The starting design is a 71-residue helical minibinder that lays its first two helices against heat shock protein 15 from Chitinibacteraceae.

Target sequence: MKQAAYSQDDHKVRIDKWLWAARFFKTRSLASDAVVAGHVDLNGARPKPARDVKTGDMLKIRTDHGLFEVEVLGVSDKRGPAEVARALYAETADSVAKREEAALQKSMEPTFDHPQIKGRPTKKWRRQLHLQER

Starting design: MSRAERRRRRAVIRRMRRAILAPFGEAVEKGDPESMEMLIPILRANMPPRDAEAVLREMERMREEHRRRRQ

A model of the two together, with the target as the first chain:
Amino acid sequence: MKQAAYSQDDHKVRIDKWLWAARFFKTRSLASDAVVAGHVDLNGARPKPARDVKTGDMLKIRTDHGLFEVEVLGVSDKRGPAEVARALYAETADSVAKREEAALQKSMEPTFDHPQIKGRPTKKWRRQLHLQER
Amino acid sequence: MSRAERRRRRAVIRRMRRAILAPFGEAVEKGDPESMEMLIPILRANMPPRDAEAVLREMERMREEHRRRRQ
């Protein structure tokens, strides 16, 4: 019988602005472009950039730094320092594990890729192998 | 609100509390008032007032403890 003492319906933030506020993209335009391009899934679907996010939403976000799977913990339209951005979401354990696996895989690659079919090395991959033996 | 929905709400509130307190503590240690000031309205906007008040008390204890350590 109790009326709610507060409502989160008054605090609406578009997904493109939220992505920028949480520091997944450097600018709001880049965040909006990423949503339009299909780099962002909201609860398993492709949202429009103006779609509001709410706490509990699950996002998959493709960035230059990797694929992030996060739960929205806080809705905000203000972009602050990294500490503030980290308060807005929690990355899933699976997302962290996948990024760590990819990083480990890179560190284990030989300097000279042995299974390559000669004749067409991939672009720039030789240049990126600066990792030493551990 | 259904029982299942209420349980999910409580779980999100608990996760947000943890997500707020860790960076707040870092901001206190670094002396970063901008982060501290920005986290407060985020907290208030994203959880019920009773829950937000409890987290605010924890945040103030962290600031007080830091001040005492500097003396």
């Amino acid at each position: 019988m109790k009326q709610a003492a507060y409502s989160q319906d008054d605090h609406k933030v578009r997904i493109d602005k939220w992505l920028w506020a949480a520091r997944f993209f450097k600018t709001r335009s880049l965040a909006s472009d990423a949503v339009v391009a299909g780099h962002v899934d909201l609860n398993g679907a492709r949202p429009k950039p103006a779609r509001d996010v709410k706490t509990g939403d699950m996002l998959k976000i493709r960035t230059d730094h990797g694929l992030f799977e996060v739960e929205v913990l806080g809705v905000s339209d203000k972009r602050g320092p990294a500490e503030v951005a980290r308060a807005l979401y929690a990355e899933t354990a699976d997302s962290v594990a996948k990024r760590e696996e990819a990083a480990l895989q890179k560190s284990m690659e030989p300097t000279f890729d042995h299974p390559q079919i000669k004749g067409r090395p991939t672009k720039k991959w030789r240049r990126q192998l600066h990792l030493q033996e551990r | 609100m259904s029982r299942a929905e209420r349980r999910r709400r409580r779980a999100v509130i608990r996760r947000m509390r943890r997500a707020i307190l860790a960076p707040f503590g870092e901001a206190v240690e670094k002396g970063d008032p901008e982060s501290m000031e920005m986290l407060i309205p985020i907290l208030r906007a994203n959880m019920p007032p009773r829950d937000a008040e409890a987290v605010l008390r924890e945040m103030e204890r962290m600031r007080e403890e830091h001040r005492r350590r500097r003396q």

On binder helix 1, R15 and K30 form salt bridges with target E71 and E83 respectively, while M16 and A19 rest on target L73 and A87. On helix 2, M38, L39 and I42 cover a patch around target V84 and L88, and N46 hydrogen-bonds to the backbone of target V75. Residues belong to the binder unless marked as the target's. All structures and binding effects here are computed, and only experiments could confirm them.

The first candidate combines E26D, at a glutamate near the like-charged target E83, with L39Q, at a leucine lying on target V84. The mutant is predicted to bind less avidly than the starting design, which remains the working design. No reliable pose emerges, though a polar amide plausibly suits the valine poorly.

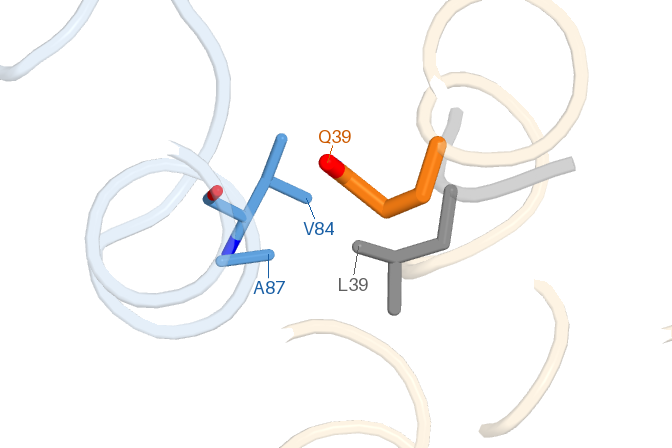
L39Q overlaid on the earlier pose near target V84 and A87, with the old side chain gray, the new one orange and target residues blue. Only one of the repeated predictions is pictured each time, with dashes for its possible hydrogen bonds; the text counts only contacts that most of the models share.

E34K reverses a charge that grazes target P81, and I42F enlarges a side chain seated on target S76 and L88. With both introduced, predicted affinity falls. F42 reaches target V84, A87 and L88, but the pose shifts and M38 leaves target G80 and V84. The ring may be too bulky for the original fit.

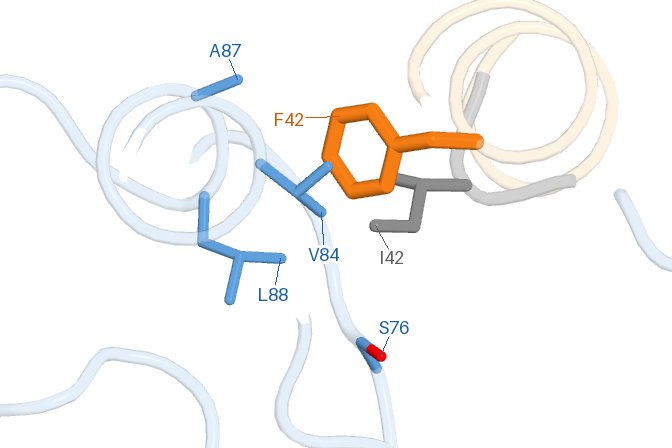
I42F with target S76, V84, A87 and L88.

R3L, I13V and L43A alter residues that make no lasting contact with the target. The computed verdict is a probable improvement, and this becomes the working design. The new side chains also stay clear, so the contacts do not explain the gain.

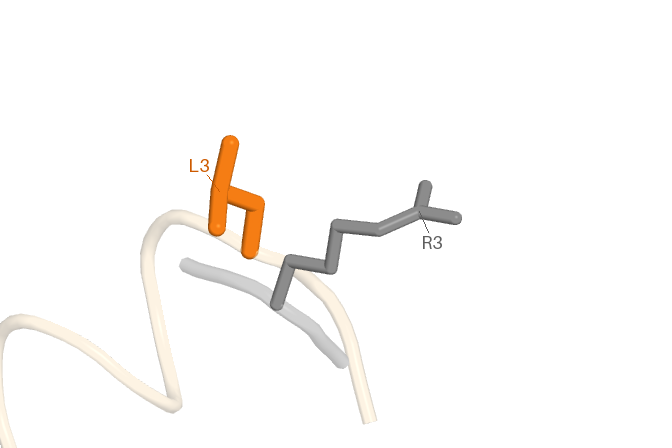
R3L, with the old binder overlaid on the new pose and no target residue close enough to draw.

R15Y replaces the partner of target E71, M16N changes a contact with target L73, and P48W alters a loop residue skimming target Y6. When these are modeled, the complex is greatly destabilized and the binder cannot be placed reliably. Losing a salt bridge and a neighboring hydrophobic contact is a likely cost, although the tryptophan may contribute.

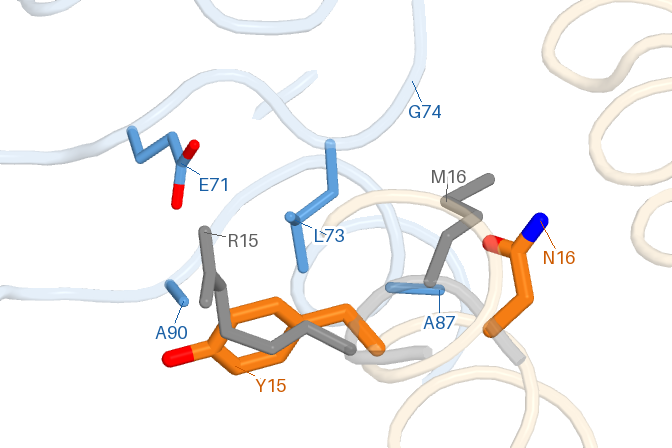
R15Y and M16N overlaid on the earlier pose near target E71, L73 and G74.

The next candidate carries V12T, at the fringe of target E71 and L73, P41E, off the interface, and I42V, over target S76 and L88. It is expected to bind less avidly than the working design. E41 gains a salt bridge to target K78, but V42 no longer reaches target S76, and T12 and E34 make no steady contact. The new charge pair apparently cannot repay the lost packing.

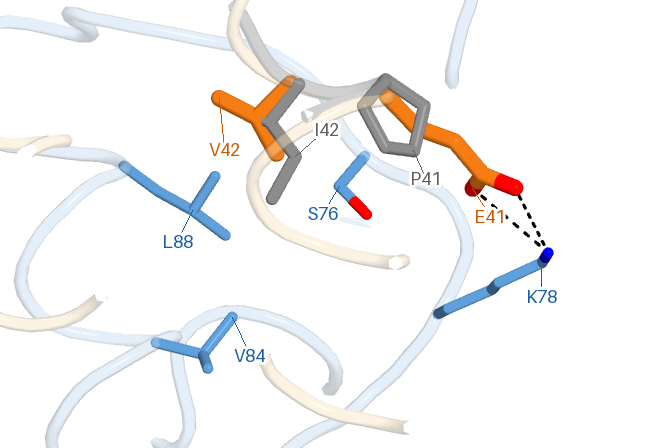
I42V and P41E with target S76, K78, V84 and L88.

P23N replaces a helix 1 proline lying against target E83, and E53Q changes a helix 3 residue away from the target. Predicted affinity rises sharply, and both mutations are carried forward. N23 keeps the contact and adds packing and a hydrogen bond with target R86. That bond, and perhaps relief of proline strain in the helix, could explain the gain, though neither mutation is tested alone.

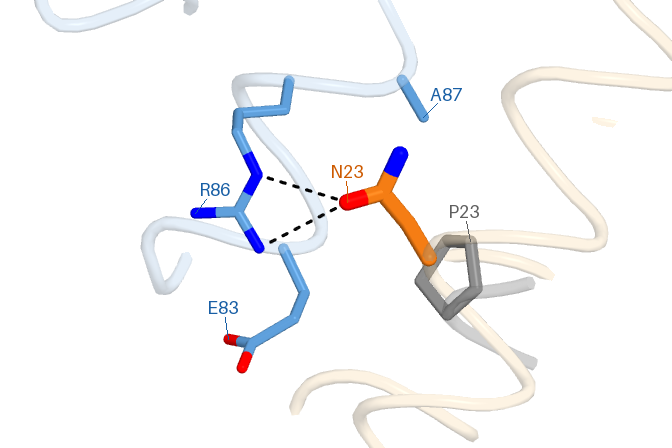
P23N with target E83, R86 and A87.

I20V trims a residue just within reach of target A87, A45E changes one resting on target H11, and P49T alters one with no steady contact. The prediction is a probable wash, and the working design stays. V20 and E45 keep the same partners, suggesting some tolerance at these edges.

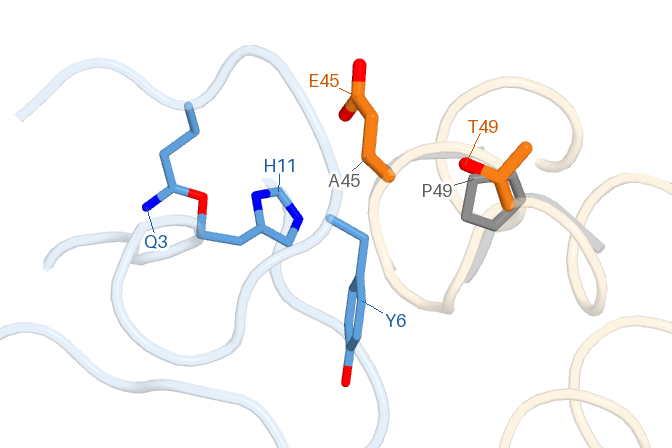
A45E and P49T with target Q3, Y6 and H11.

E34D and P48V change residues that, in the working design, lean on target P81 and Y6 respectively. The modeled complex is destabilized. Both contacts disappear, as does that of A45 with target H11, so peripheral packing may add up to something useful.

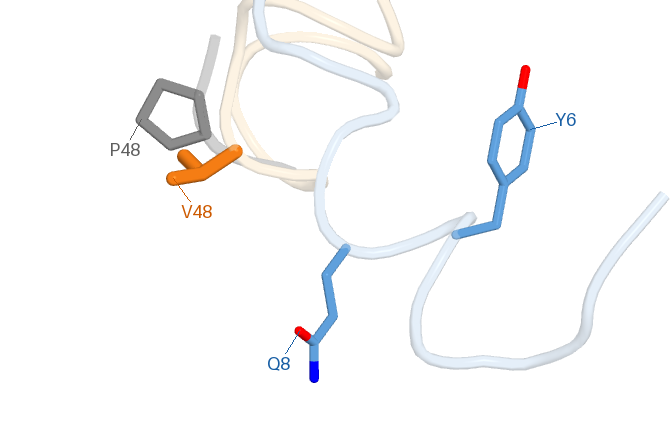
P48V with target Y6 and Q8.

K30E reverses the charge paired with target E83, while S35Q lengthens a serine bordering target P81, E83 and V84. The mutant is predicted to bind far less avidly. E30 disengages, the pose shifts, and R15 loses target E71 and L73. Repulsion from target E83, crowding by the glutamine, or both could be responsible.

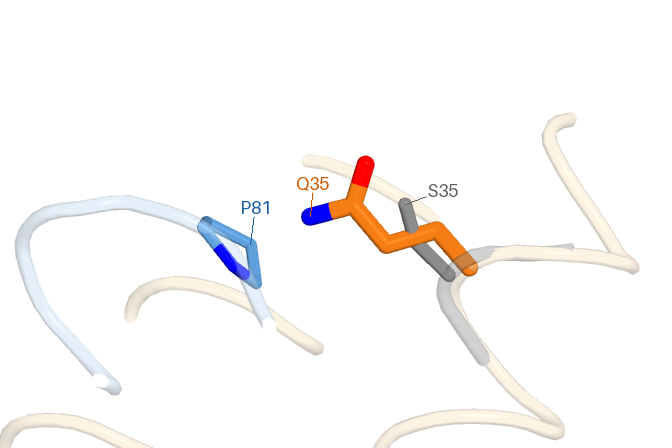
S35Q near target P81, with the old binder overlaid on the new pose.

L39Y and I42P replace the helix 2 residues covering target V84, S76 and L88. With these introduced, computed affinity falls steeply. Y39 still meets target V84, but P42 gives up the isoleucine's contacts, and N23 loses its hydrogen bond to target R86. Proline probably both removes packing and distorts the helix.

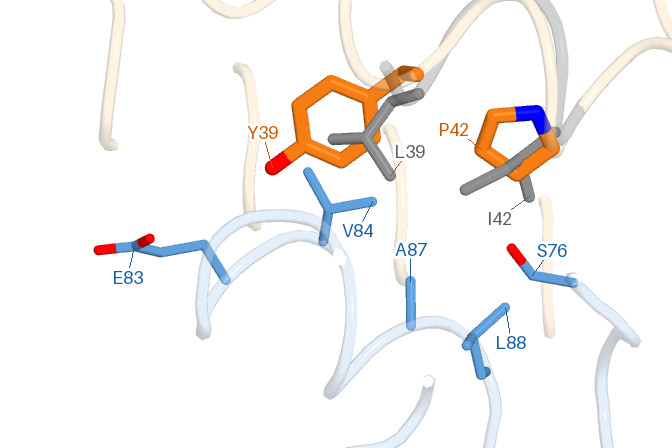
L39Y and I42P with target S76, V84 and L88.

I20A shortens a marginal contact with target A87, K30F replaces the lysine bridging to target E83, and A45S adds a hydroxyl beside target H11. The computed result is a probable wash, and none is kept. F30 only brushes target E83, while S45 hydrogen-bonds to target H11. Either that bonding offsets the lost salt bridge, or the bridge contributes little.

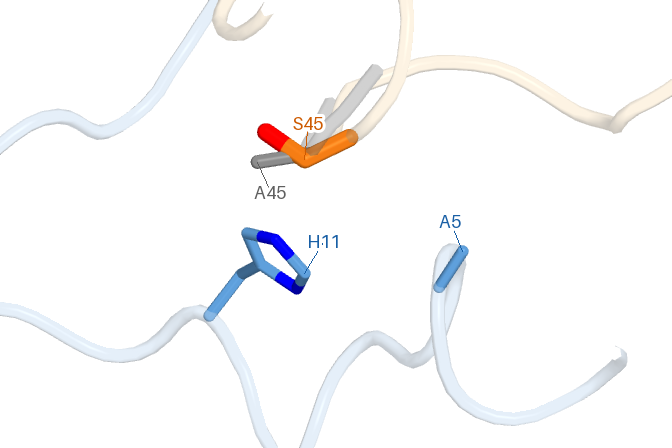
A45S with target A5 and H11.

M16A shrinks a side chain spanning target L73 and G74, and M47L changes a loop residue that grazes target Y6. When they are modeled, the complex is stabilized, and both join the working design. A16 retains target L73, while L47 has no steady partner. No new contact explains the gain, though a small, helix-favoring alanine may seat more easily.

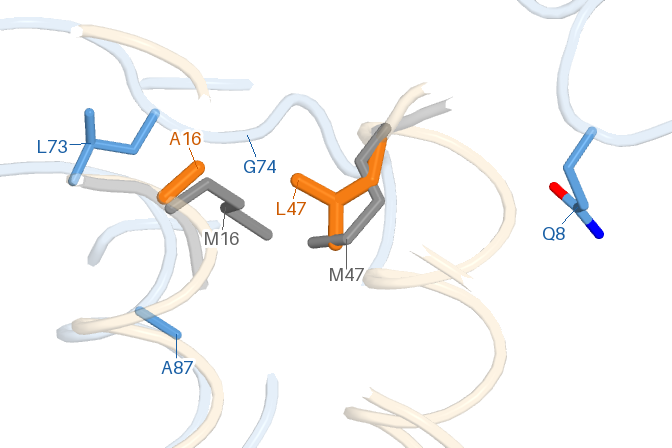
M16A and M47L with target Q8, L73, G74 and A87.

V12L and L39Y enlarge residues sitting on target G56 and V84 respectively. This mutant is expected to bind far less avidly than the working design. There is no dependable pose to interpret, but both candidates carrying Y39 fare badly, hinting at limited room there.

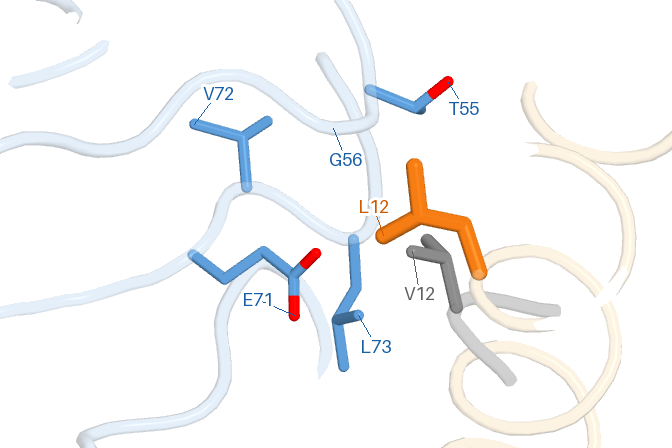
V12L with target T55, G56, E71 and L73.

A27N changes an alanine at the edge of target E83, and R44T an arginine with no steady target partner. Predicted affinity drops sharply. Neither new residue engages the target further, while N23 loses its packing with target E83 and R86, and R15 with target L73. The harm appears indirect, perhaps through the seating of helix 1.

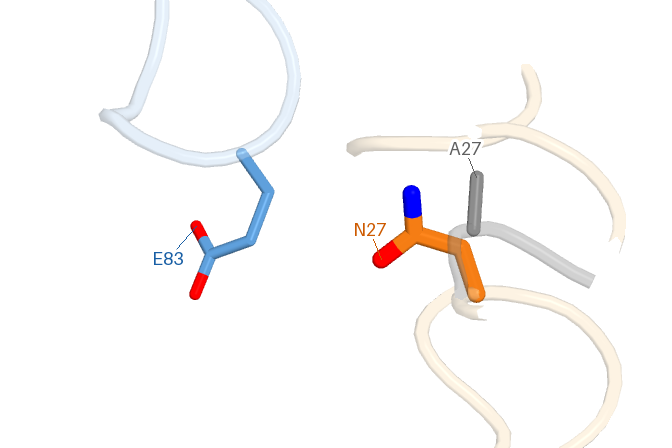
A27N beside target E83.

A16K and A19I put larger side chains where alanines meet target L73 and A87. The prediction is a probable impairment, and a large one. K16 hydrogen-bonds to target T55 and I19 spans target L73 and A87, but V12 leaves target G56. Despite the new contacts, the extra bulk may prevent a close fit.

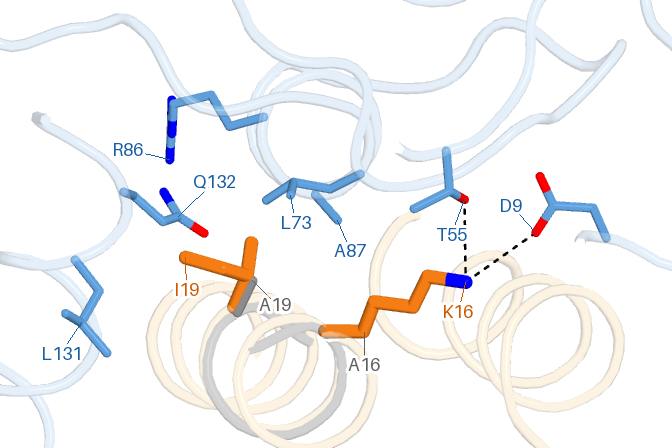
A19I and A16K near target T55, L73 and A87, with the old binder overlaid on the new pose.

E26G removes a glutamate that lies near target E83 and now bridges to target R86, while L39E puts a charge on the contact with target V84. The modeled complex is strongly destabilized. The binder adopts a different pose, with E39 hydrogen-bonding to target H39. The cost of burying a carboxylate against valine is a likely cause, alongside the lost bridge and glycine's flexibility.

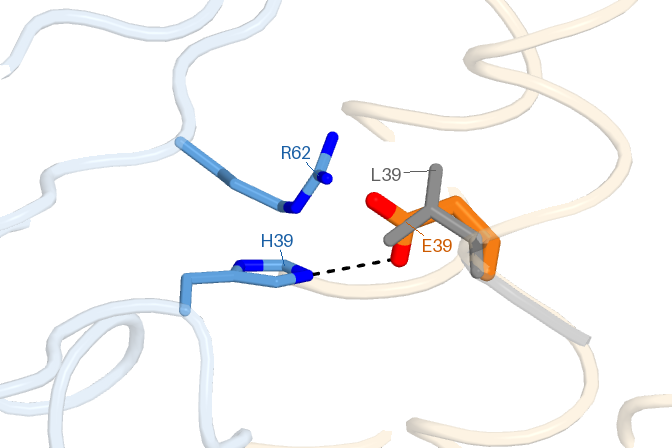
L39E near target H39 and R62, with the old binder overlaid on the new pose.

A4G alters a residue outside the interface, and S35A one loosely adjoining target P81, E83 and V84. The mutant is predicted to bind about as well as the working design and is not adopted. A35 settles against target P81, suggesting that the serine hydroxyl is dispensable.

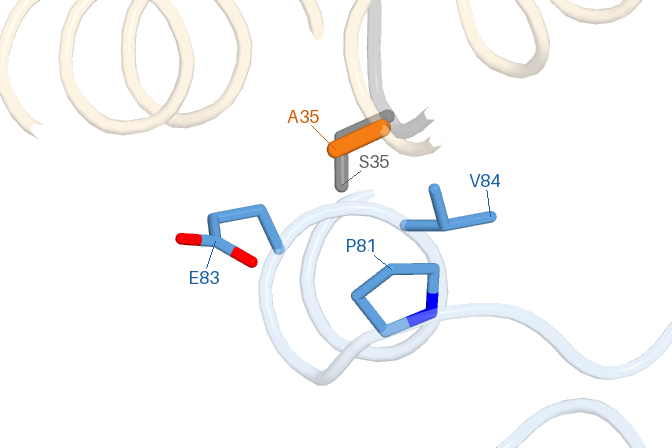
S35A with target P81, E83 and V84.

The best design overall carries R3L, I13V, M16A, P23N, L43A, M47L and E53Q. It is predicted to bind far better than the start, with a confidently modeled interface.

Final design: MSLAERRRRRAVVRRARRAILANFGEAVEKGDPESMEMLIPIARANLPPRDAQAVLREMERMREEHRRRRQ

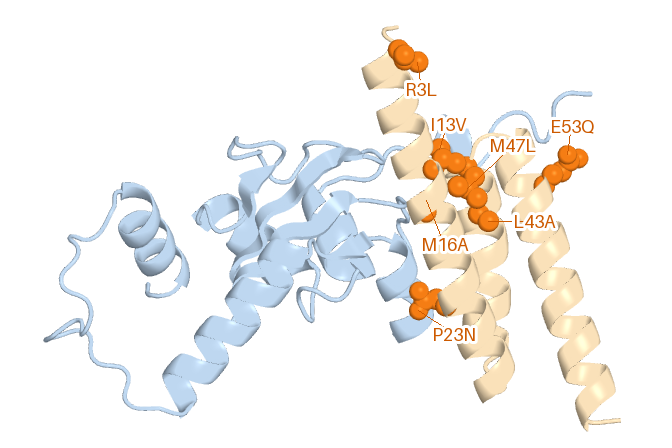
The final complex, with the target pale blue, the binder pale orange and side chains that differ from the start as orange spheres.

The predictions favor a binder that covers the patch around target V84 and L88 with aliphatic side chains, namely M38, L39 and I42, while N46 bonds to the backbone of target V75. On helix 1, they favor compact residues at 12, 16 and 19 against target G56, L73 and A87, and an arginine at 15 for target E71. Target E83 and R86 call for polar partners: N23 and E26 engage the arginine, and K30, which seems more replaceable, pairs with the glutamate.

Because the mutations come in groups, the preferences at single positions remain inferences. Positions 20 and 45 look tolerant, and 35 accepts serine or alanine. The predictions argue against polar, charged or aromatic residues at 39, against phenylalanine, valine or proline at 42, against a negative charge at 30, and against added bulk at 12, 16, 19 or 27. They give little reward for a new hydrogen bond or salt bridge when existing packing is lost along the way.